User: How does this antibody Fv sit on its target, 5-carboxymethyl-2-hydroxymuconate isomerase from Rhodospirillales?

Target: MPHCIVEYAAPLQNQINVSSLVDDLFSGMVDTGLFDPTTIKVRAVPSDHFKTGSDKQLYIHTTVKLLPGRSSQQKETLGQALMDIKAQALAGAAMLSVEVVDLSDAYFK

Starting design: VH: QITLKESGPTLVKPTQTLTLTCTFSGFSDFYSLRRVSWIRQPPGKALEWLALIRLNDKTSNNPSLKSRLTVTKDTSKNQVVLTMTNMDPVDTATYYCARQLLFSPDNYWGQGTLVTVSS VL: DIQMTQSPSSLSTSVGDRVTITCRASQGILVLLAWYQQKPGKAPKLLIYEATSLASGVASRFSGSGSGTDFTFTISSLQPEDVATYFCQQLRIPPETFGQGTKLEIK

Folding the sequences together gives this model.
């Protein structure tokens, strides 16, 4: 049931292999053991139009939406694991962020 | 319940290449070969982590041995294979394969196989 | 590499006593730490995962605590069958290193 959504500044595709990053994030989520692997969904969406308020021109933000019931410590550790994967893949090419949030009770599948 | 079993030679000569196979059974899904580690234990000594292969076939090798180690997998046979080149008597150990997830009691080990390296 | 410093290296105590073993990581590992029991001639058996979580089928006298760099493993009341060597392992950063082990004996 977890959704991992990668939103990235489109020019990043010229510096990193976005498909490979998607595979690495999927593998990272499988490695946690928190999820049935058949239910994990990872996707990357380019932003063709963006602006940031810092001297860094590019960004990549990832949202994980998961079923309620995990502890704050589990969500923090999951978020850091995905940050570590992104940091290795990006090698300083972009500003990085990860947010882990609960899916609402109104989730249908 | 998943079961892991190591197989391969129990005696190798110095400089030879060791190949060990970890065979998984009791699985029913396509994701069974994920986070599979090789770990060794010299007689009477601590456990030493060797290598890891992930779902996406990416590997991490122990830096002290990295040029000697290759880990591959064959999903059709439910197997993970360790190859270790240039064996030396100091590599004599019991070799284990294990499936180890991060936030789960899914942490299964094979029984181990003793590999002796001597002339 | 993350070094795992385990203490003590050996311990001899009496049945019914409380046993405490520590592991210290040279870098932060969040809660990605496991504790194992190993008896002679056997593979390690998982006791604690995620630093504090009891593995299935493991007796409730075993427990773990800690996060970050400092971790503690406890047996609340030592039983004869608990004679073994105990190891920690960090699972955050490859190489996913083990502590040196603690050999536990009964007086």
């Amino acid at each position: 049931m977890p959704h991992c959504i990668v939103e990235y500044a489109a020019p990043l595709q010229n510096q990193i292999n976005v498909s490979s990053l998607v595979d690495d994030l999927f593998s990272g989520m499988v490695d946690t053991g928190l999820f049935d692997p058949t239910t994990i969904k990872v996707r990357a969406v380019p932003s063709d139009h963006f602006k940031t308020g810092s001297d860094k021109q590019l960004y990549i933000h990832t949202t994980v939406k998961l079923l309620p019931g995990r502890s704050s410590q589990q969500k923090e550790t999951l978020g850091q694991a995905l940050m570590d994967i992104k940091a290795q893949a990006l090698a300083g090419a972009a500003m990085l962020s990860v947010e882990v949030v609960d899916l609402s009770d109104a989730y249908f599948k | 319940q998943i079961t892991l079993k190591e197989s391969g030679p129990t005696l190798v000569k110095p400089t030879q290449t060791l190949t060990l196979t970890c065979t998984f059974s009791g699985f029913s899904d396509f994701y069974s070969l994920r986070r599979v580690s090789w770990i060794r234990q010299p007689p009477g000594k601590a456990l030493e982590w060797l290598a890891l292969i992930r779902l996406n076939d990416k590997t991490s090798n122990n830096p002290s041995l990295k040029s000697r180690l290759t880990v591959t997998k064959d999903t059709s046979k439910n197997q993970v294979v360790l190859t270790m080149t240039n064996m030396d008597p100091v590599d004599t150990a019991t070799y284990y394969c294990a499936r180890q997830l991060l936030f789960s009691p899914d942490n299964y080990w094979g029984q181990g196989t003793l590999v002796t390296v001597s002339s | 590499d993350i070094q795992m410093t385990q203490s003590p290296s050996s311990l001899s105590t009496s049945v019914g006593d409380r046993v405490t073993i520590t592991c210290r990581a040279s870098q932060g590992i969040l809660v990605l730490l496991a504790w194992y029991q190993q008896k002679p001639g056997k593979a390690p058996k998982l006791l604690i995962y995620e630093a504090t979580s009891l593995a299935s089928g493991v007796a409730s006298r075993f427990s773990g605590s800690g996060s970050g760099t400092d971790f503690t493993f406890t047996i609340s009341s030592l039983q004869p069958e608990d004679v073994a060597t105990y190891f920690c392992q960090q699972l955050r950063i490859p190489p996913e290193t083990f502590g040196q082990g603690t050999k536990l004996e009964i007086k």

Reply: The heavy-chain loops cover the target from D24 to P37, with heavy-chain L102 and F103 hydrogen-bonding backbone to backbone with target D31 and T32. The light chain lies along the target helix bearing T77 and D84. Numbering is sequential along each chain. All structures and binding effects here are computed and would need confirming by experiment.

User: Gain, loss or no change from heavy-chain F to L at position 103?

Reply: A large predicted gain, making this the running best. Leucine keeps the backbone bond and the contacts with target T32, L34 and T77, and adds Q74. A smaller aliphatic side chain may fit here better than a ring.

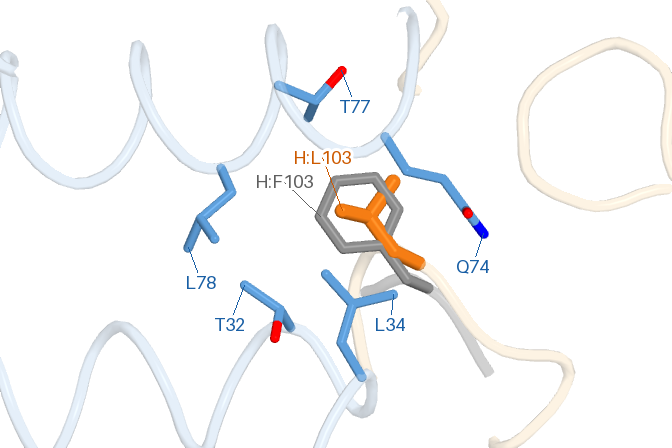
Heavy-chain F (gray) to L (orange) at position 103, with target T32, L34, Q74, T77 and L78 in blue. Only one of the repeated predictions is pictured each time, with dashes for its possible hydrogen bonds; the text counts only contacts that most of the models share.

User: How would you describe the impact of heavy-chain R to K at position 35?

Reply: Negative, the predictions say. Both residues touch target D31, while elsewhere a salt bridge forms and a hydrogen bond disappears. These contacts offer no clear explanation.

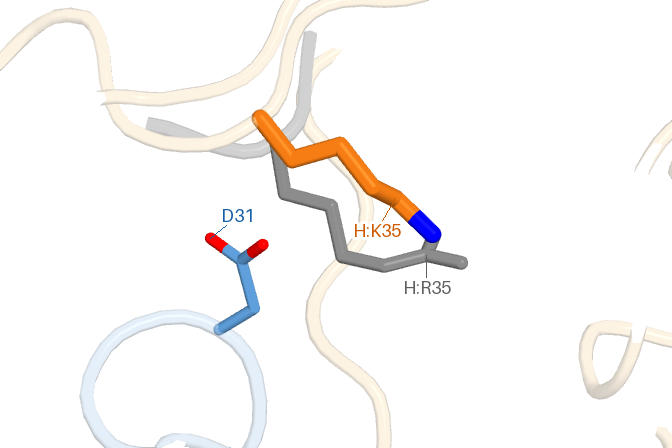
Heavy-chain R to K at position 35, beside target D31.

User: True or false: relative to the running best, heavy-chain L to M at position 102 would favor binding.

Reply: False; predicted binding is about the same, so leucine stays. Methionine keeps the backbone bond to target D31 and adds packing against D31 and T32, to no evident benefit.

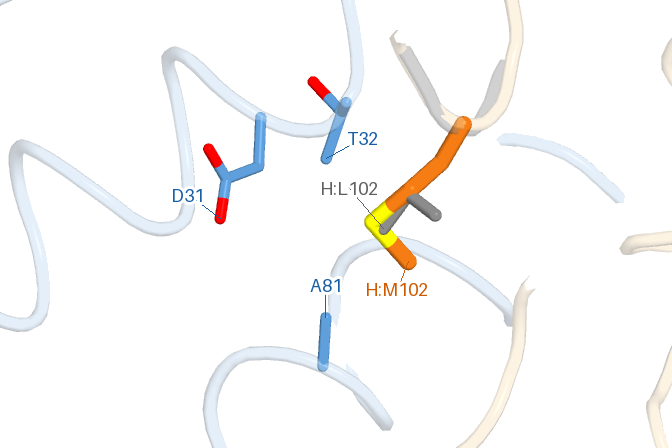
Heavy-chain L to M at position 102, near target D31 and T32.

User: True or false: heavy-chain Y to D at position 31 with R to Y at position 34 would cost some binding.

Reply: False; binding is expected to hold, though neither mutation is kept. Aspartate gives up target F26 and P37, but the new tyrosine reaches P37 as well as V30, which may compensate.

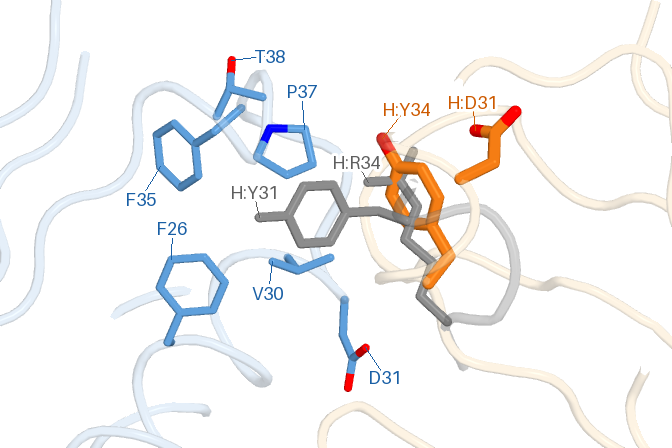
Heavy-chain Y to D at position 31 and R to Y at position 34, with target F26, V30 and P37.

User: Judge heavy-chain L to H at position 102: does binding drop?

Reply: Yes, predicted binding drops. The backbone bond survives, and histidine also leans on target D31. Since leucine and methionine fare alike, a polar ring may be the difficulty.

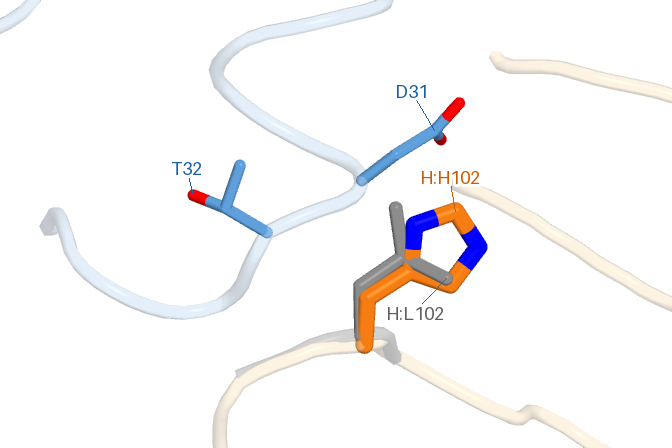
Heavy-chain L to H at position 102, beside target D31 and T32.

User: Say whether light-chain L to H at position 32 hurts or helps.

Reply: It hurts modelled binding badly. Histidine still meets target T77, but light-chain L30 loses that residue and light-chain E50 loses its hydrogen bond to target Q74. Leucine probably suits the threonine's methyl group and the surrounding packing better.

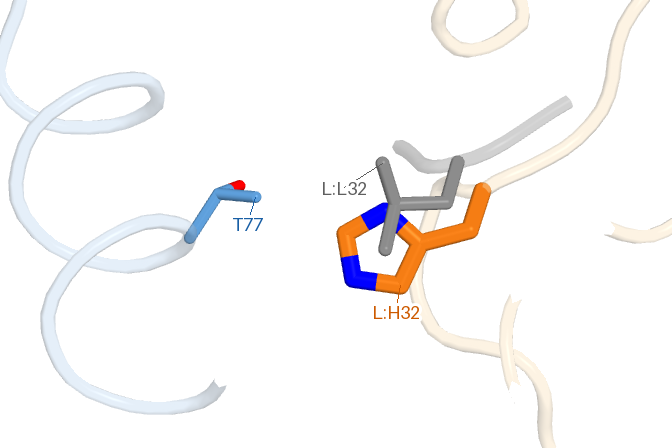
Light-chain L to H at position 32, beside target T77.

User: Gain, loss or no change from heavy-chain R to W at position 34 with L to Y at position 101?

Reply: A computed loss. Tryptophan keeps target V30 and adds P37, while tyrosine keeps target G33 but loses D31. Heavy-chain L55 also leaves target V30. The rings may crowd this area, but neither can be blamed alone.

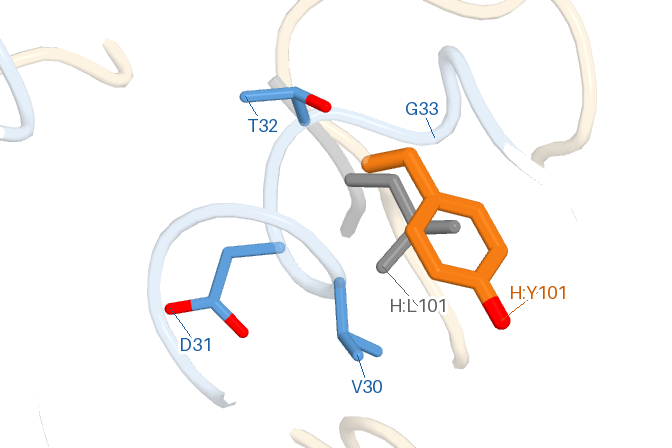
Heavy-chain L to Y at position 101, with target V30, D31, T32 and G33.

User: What is the impact of heavy-chain L to Y at position 55?

Reply: Positive, by prediction, and this becomes the running best. Tyrosine retains target F26, S27 and V30 and adds a backbone hydrogen bond to D31. Heavy-chain N56 gains hydrogen bonds to target D23 and S27, and heavy-chain K58 to target S20, suggesting the whole loop sits better.

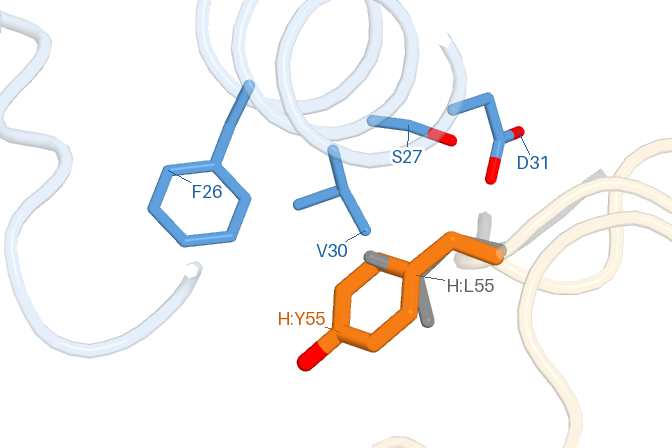
Heavy-chain L to Y at position 55, with target F26, S27, V30 and D31.

User: True or false: heavy-chain L to M at position 103 with light-chain L to V at position 30 would favor binding.

Reply: True in the predictions, and both join the running best. Methionine holds target T32, L34, T77 and L78 and reaches Q74, which leucine no longer touches in the previous best. Valine adds target E76 to T77 and Q80. Either mutation, or both, could be responsible.

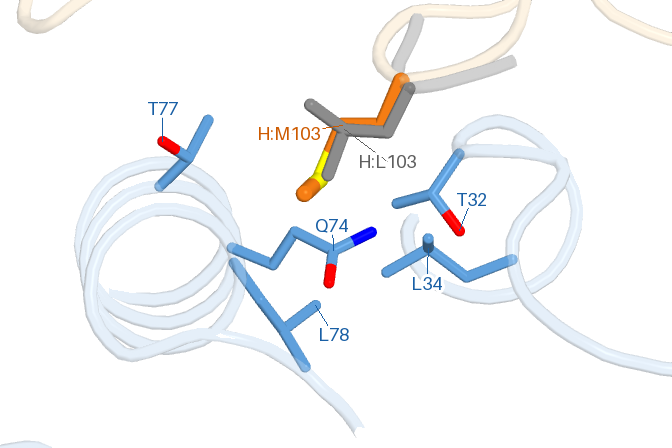
Heavy-chain L to M at position 103, among target T32, L34, Q74, T77 and L78.

User: True or false: light-chain L to H at position 32 with E to A at position 50 would cost some binding.

Reply: True, predicted binding weakens. Histidine only grazes target T77, alanine loses glutamate's faint contact there, and light-chain V30 comes off target E76 and T77. Histidine is the likelier cause, given its effect alone.

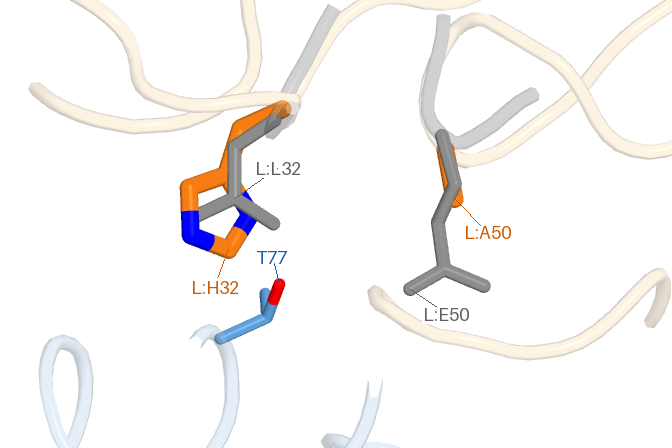
Light-chain L to H at position 32 and E to A at position 50, near target T77.

User: Judge heavy-chain Y to F at position 31: does binding drop?

Reply: No, computed binding holds steady, and tyrosine stays. Phenylalanine keeps target P37 and adds T38, so the hydroxyl appears dispensable.

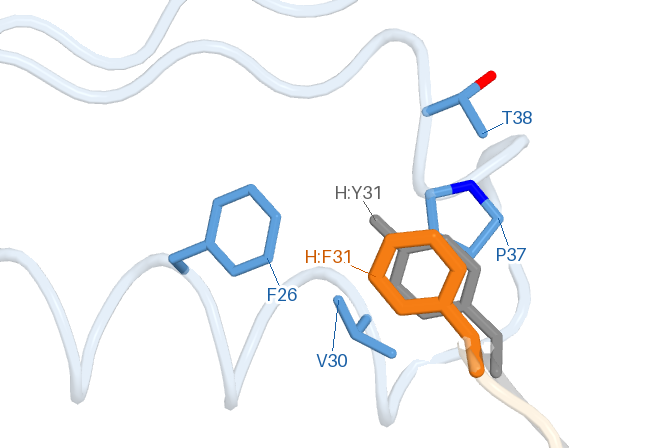
Heavy-chain Y to F at position 31, with target P37 and T38.

User: Does light-chain R to V at position 92 hurt or help?

Reply: It is predicted to hurt. Arginine rests against target Q80 and forms a salt bridge with D84, whereas short, uncharged valine scarcely reaches D84. Both charge and length probably matter.

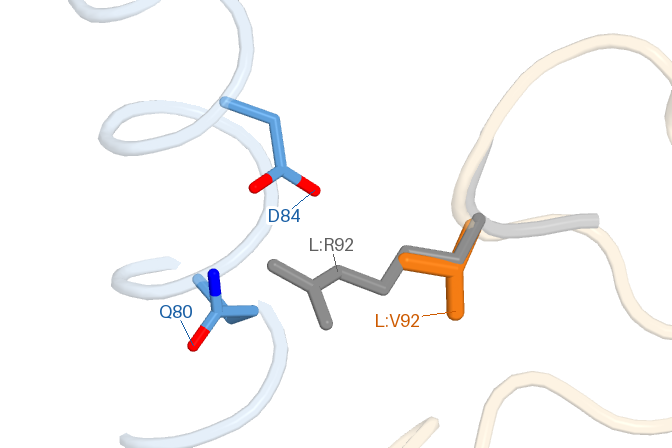
Light-chain R to V at position 92, with target Q80 and D84.

User: Gain, loss or no change from light-chain V to T at position 30 with I to L at position 93?

Reply: Essentially no predicted change, so the running best stands. Threonine keeps target Q80 but loses E76 and T77, while leucine firms up a marginal contact with target D84. The effects may cancel, or both may be small.

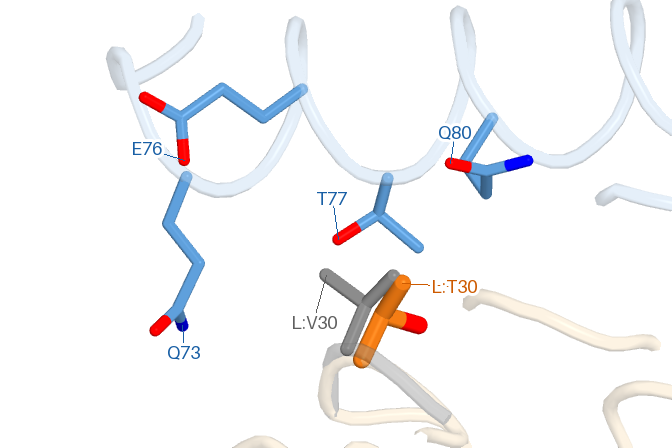
Light-chain V to T at position 30, near target E76, T77 and Q80.

User: How would you describe the impact of heavy-chain Y to A at position 31 with Y to I at position 55?

Reply: Negative, as modelled. Alanine still touches target P37, but isoleucine loses target F26 and the bond to D31, and heavy-chain N56 loses its hydrogen bonds to target S27. That points toward position 55, although this design does not isolate it.

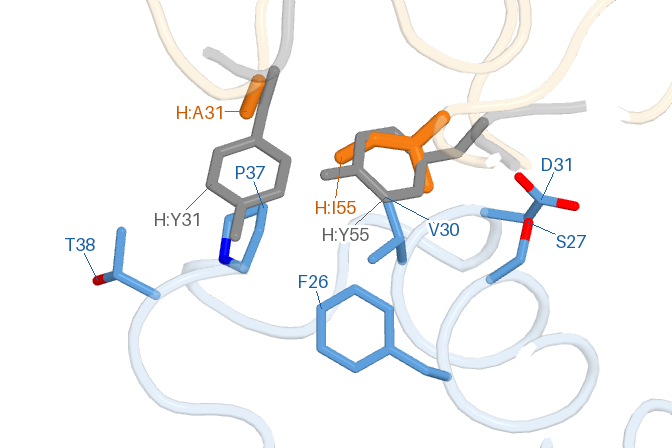
Heavy-chain Y to A at position 31 and Y to I at position 55, with target F26, S27, D31 and P37.

User: True or false: relative to the running best, heavy-chain M to H at position 103 would favor binding.

Reply: False; it is expected to disfavor binding strongly. Histidine gains a hydrogen bond to target T77 but loses L78, and light-chain V30 and R92 both lose target Q80. A polar ring seems poorly suited to a site lined by leucines.

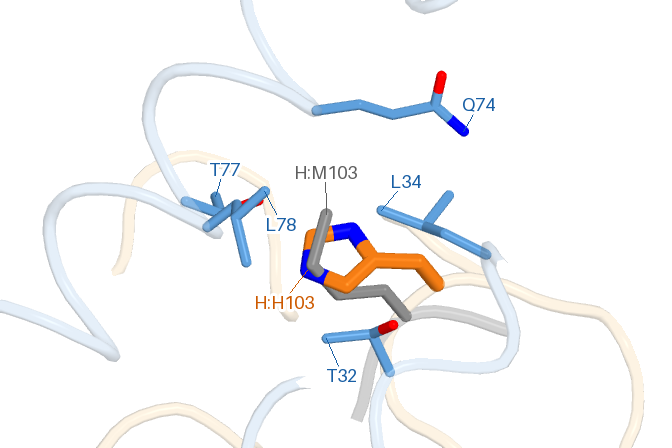
Heavy-chain M to H at position 103, among target T32, L34, Q74, T77 and L78.

User: True or false: heavy-chain Y to L at position 31 would cost some binding.

Reply: False; predicted binding is retained, and the running best is unchanged. Leucine makes no lasting contact, but heavy-chain R34 takes over target P37.

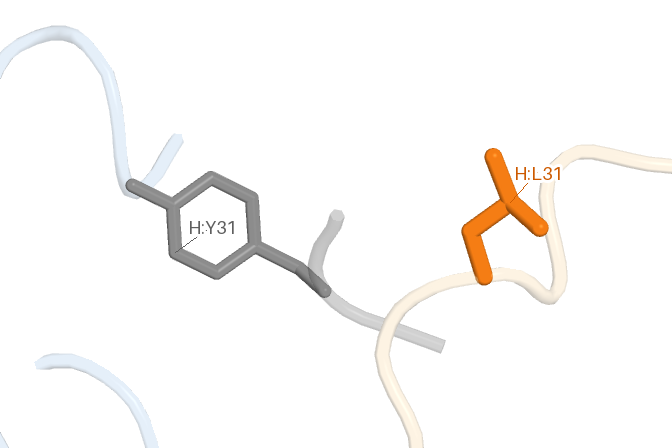
Heavy-chain Y to L at position 31, with the old binder overlaid on the new pose and no target residue close enough to draw.

User: Which design is best overall?

Reply: The one with heavy-chain Y55 and M103 and light-chain V30. It is predicted to bind far better than the start, with a confidently modelled interface.

Its sequence: VH: QITLKESGPTLVKPTQTLTLTCTFSGFSDFYSLRRVSWIRQPPGKALEWLALIRYNDKTSNNPSLKSRLTVTKDTSKNQVVLTMTNMDPVDTATYYCARQLLMSPDNYWGQGTLVTVSS VL: DIQMTQSPSSLSTSVGDRVTITCRASQGIVVLLAWYQQKPGKAPKLLIYEATSLASGVASRFSGSGSGTDFTFTISSLQPEDVATYFCQQLRIPPETFGQGTKLEIK

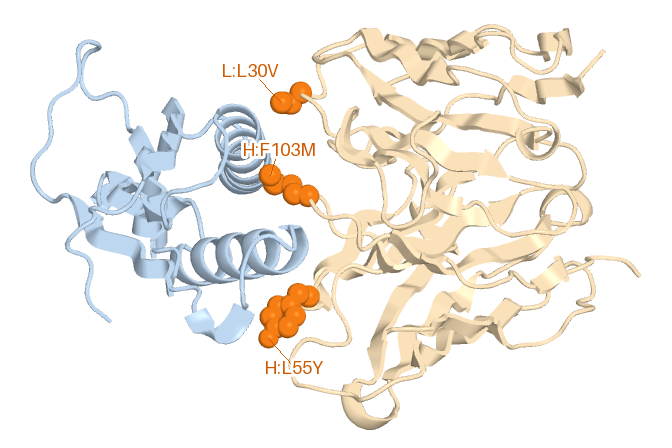
The whole final complex, with the target pale blue, the binder pale orange and side chains that differ from the start as orange spheres.

User: What does this target want from a binder?

Reply: The predictions favor a flexible, nonpolar side chain at heavy-chain 103, methionine or leucine, between target L34 and the helix bearing T77. They favor tyrosine at heavy-chain 55 over target F26, S27 and V30, leucine at light-chain 32 against target T77, and arginine at light-chain 92 paired with target D84. Heavy-chain 102 accepts leucine or methionine, and heavy-chain 31 tolerates several side chains.

They disfavor histidine at heavy-chain 102 or 103 or light-chain 32, phenylalanine at heavy-chain 103, lysine for heavy-chain R35, and tryptophan and tyrosine together at heavy-chain 34 and 101.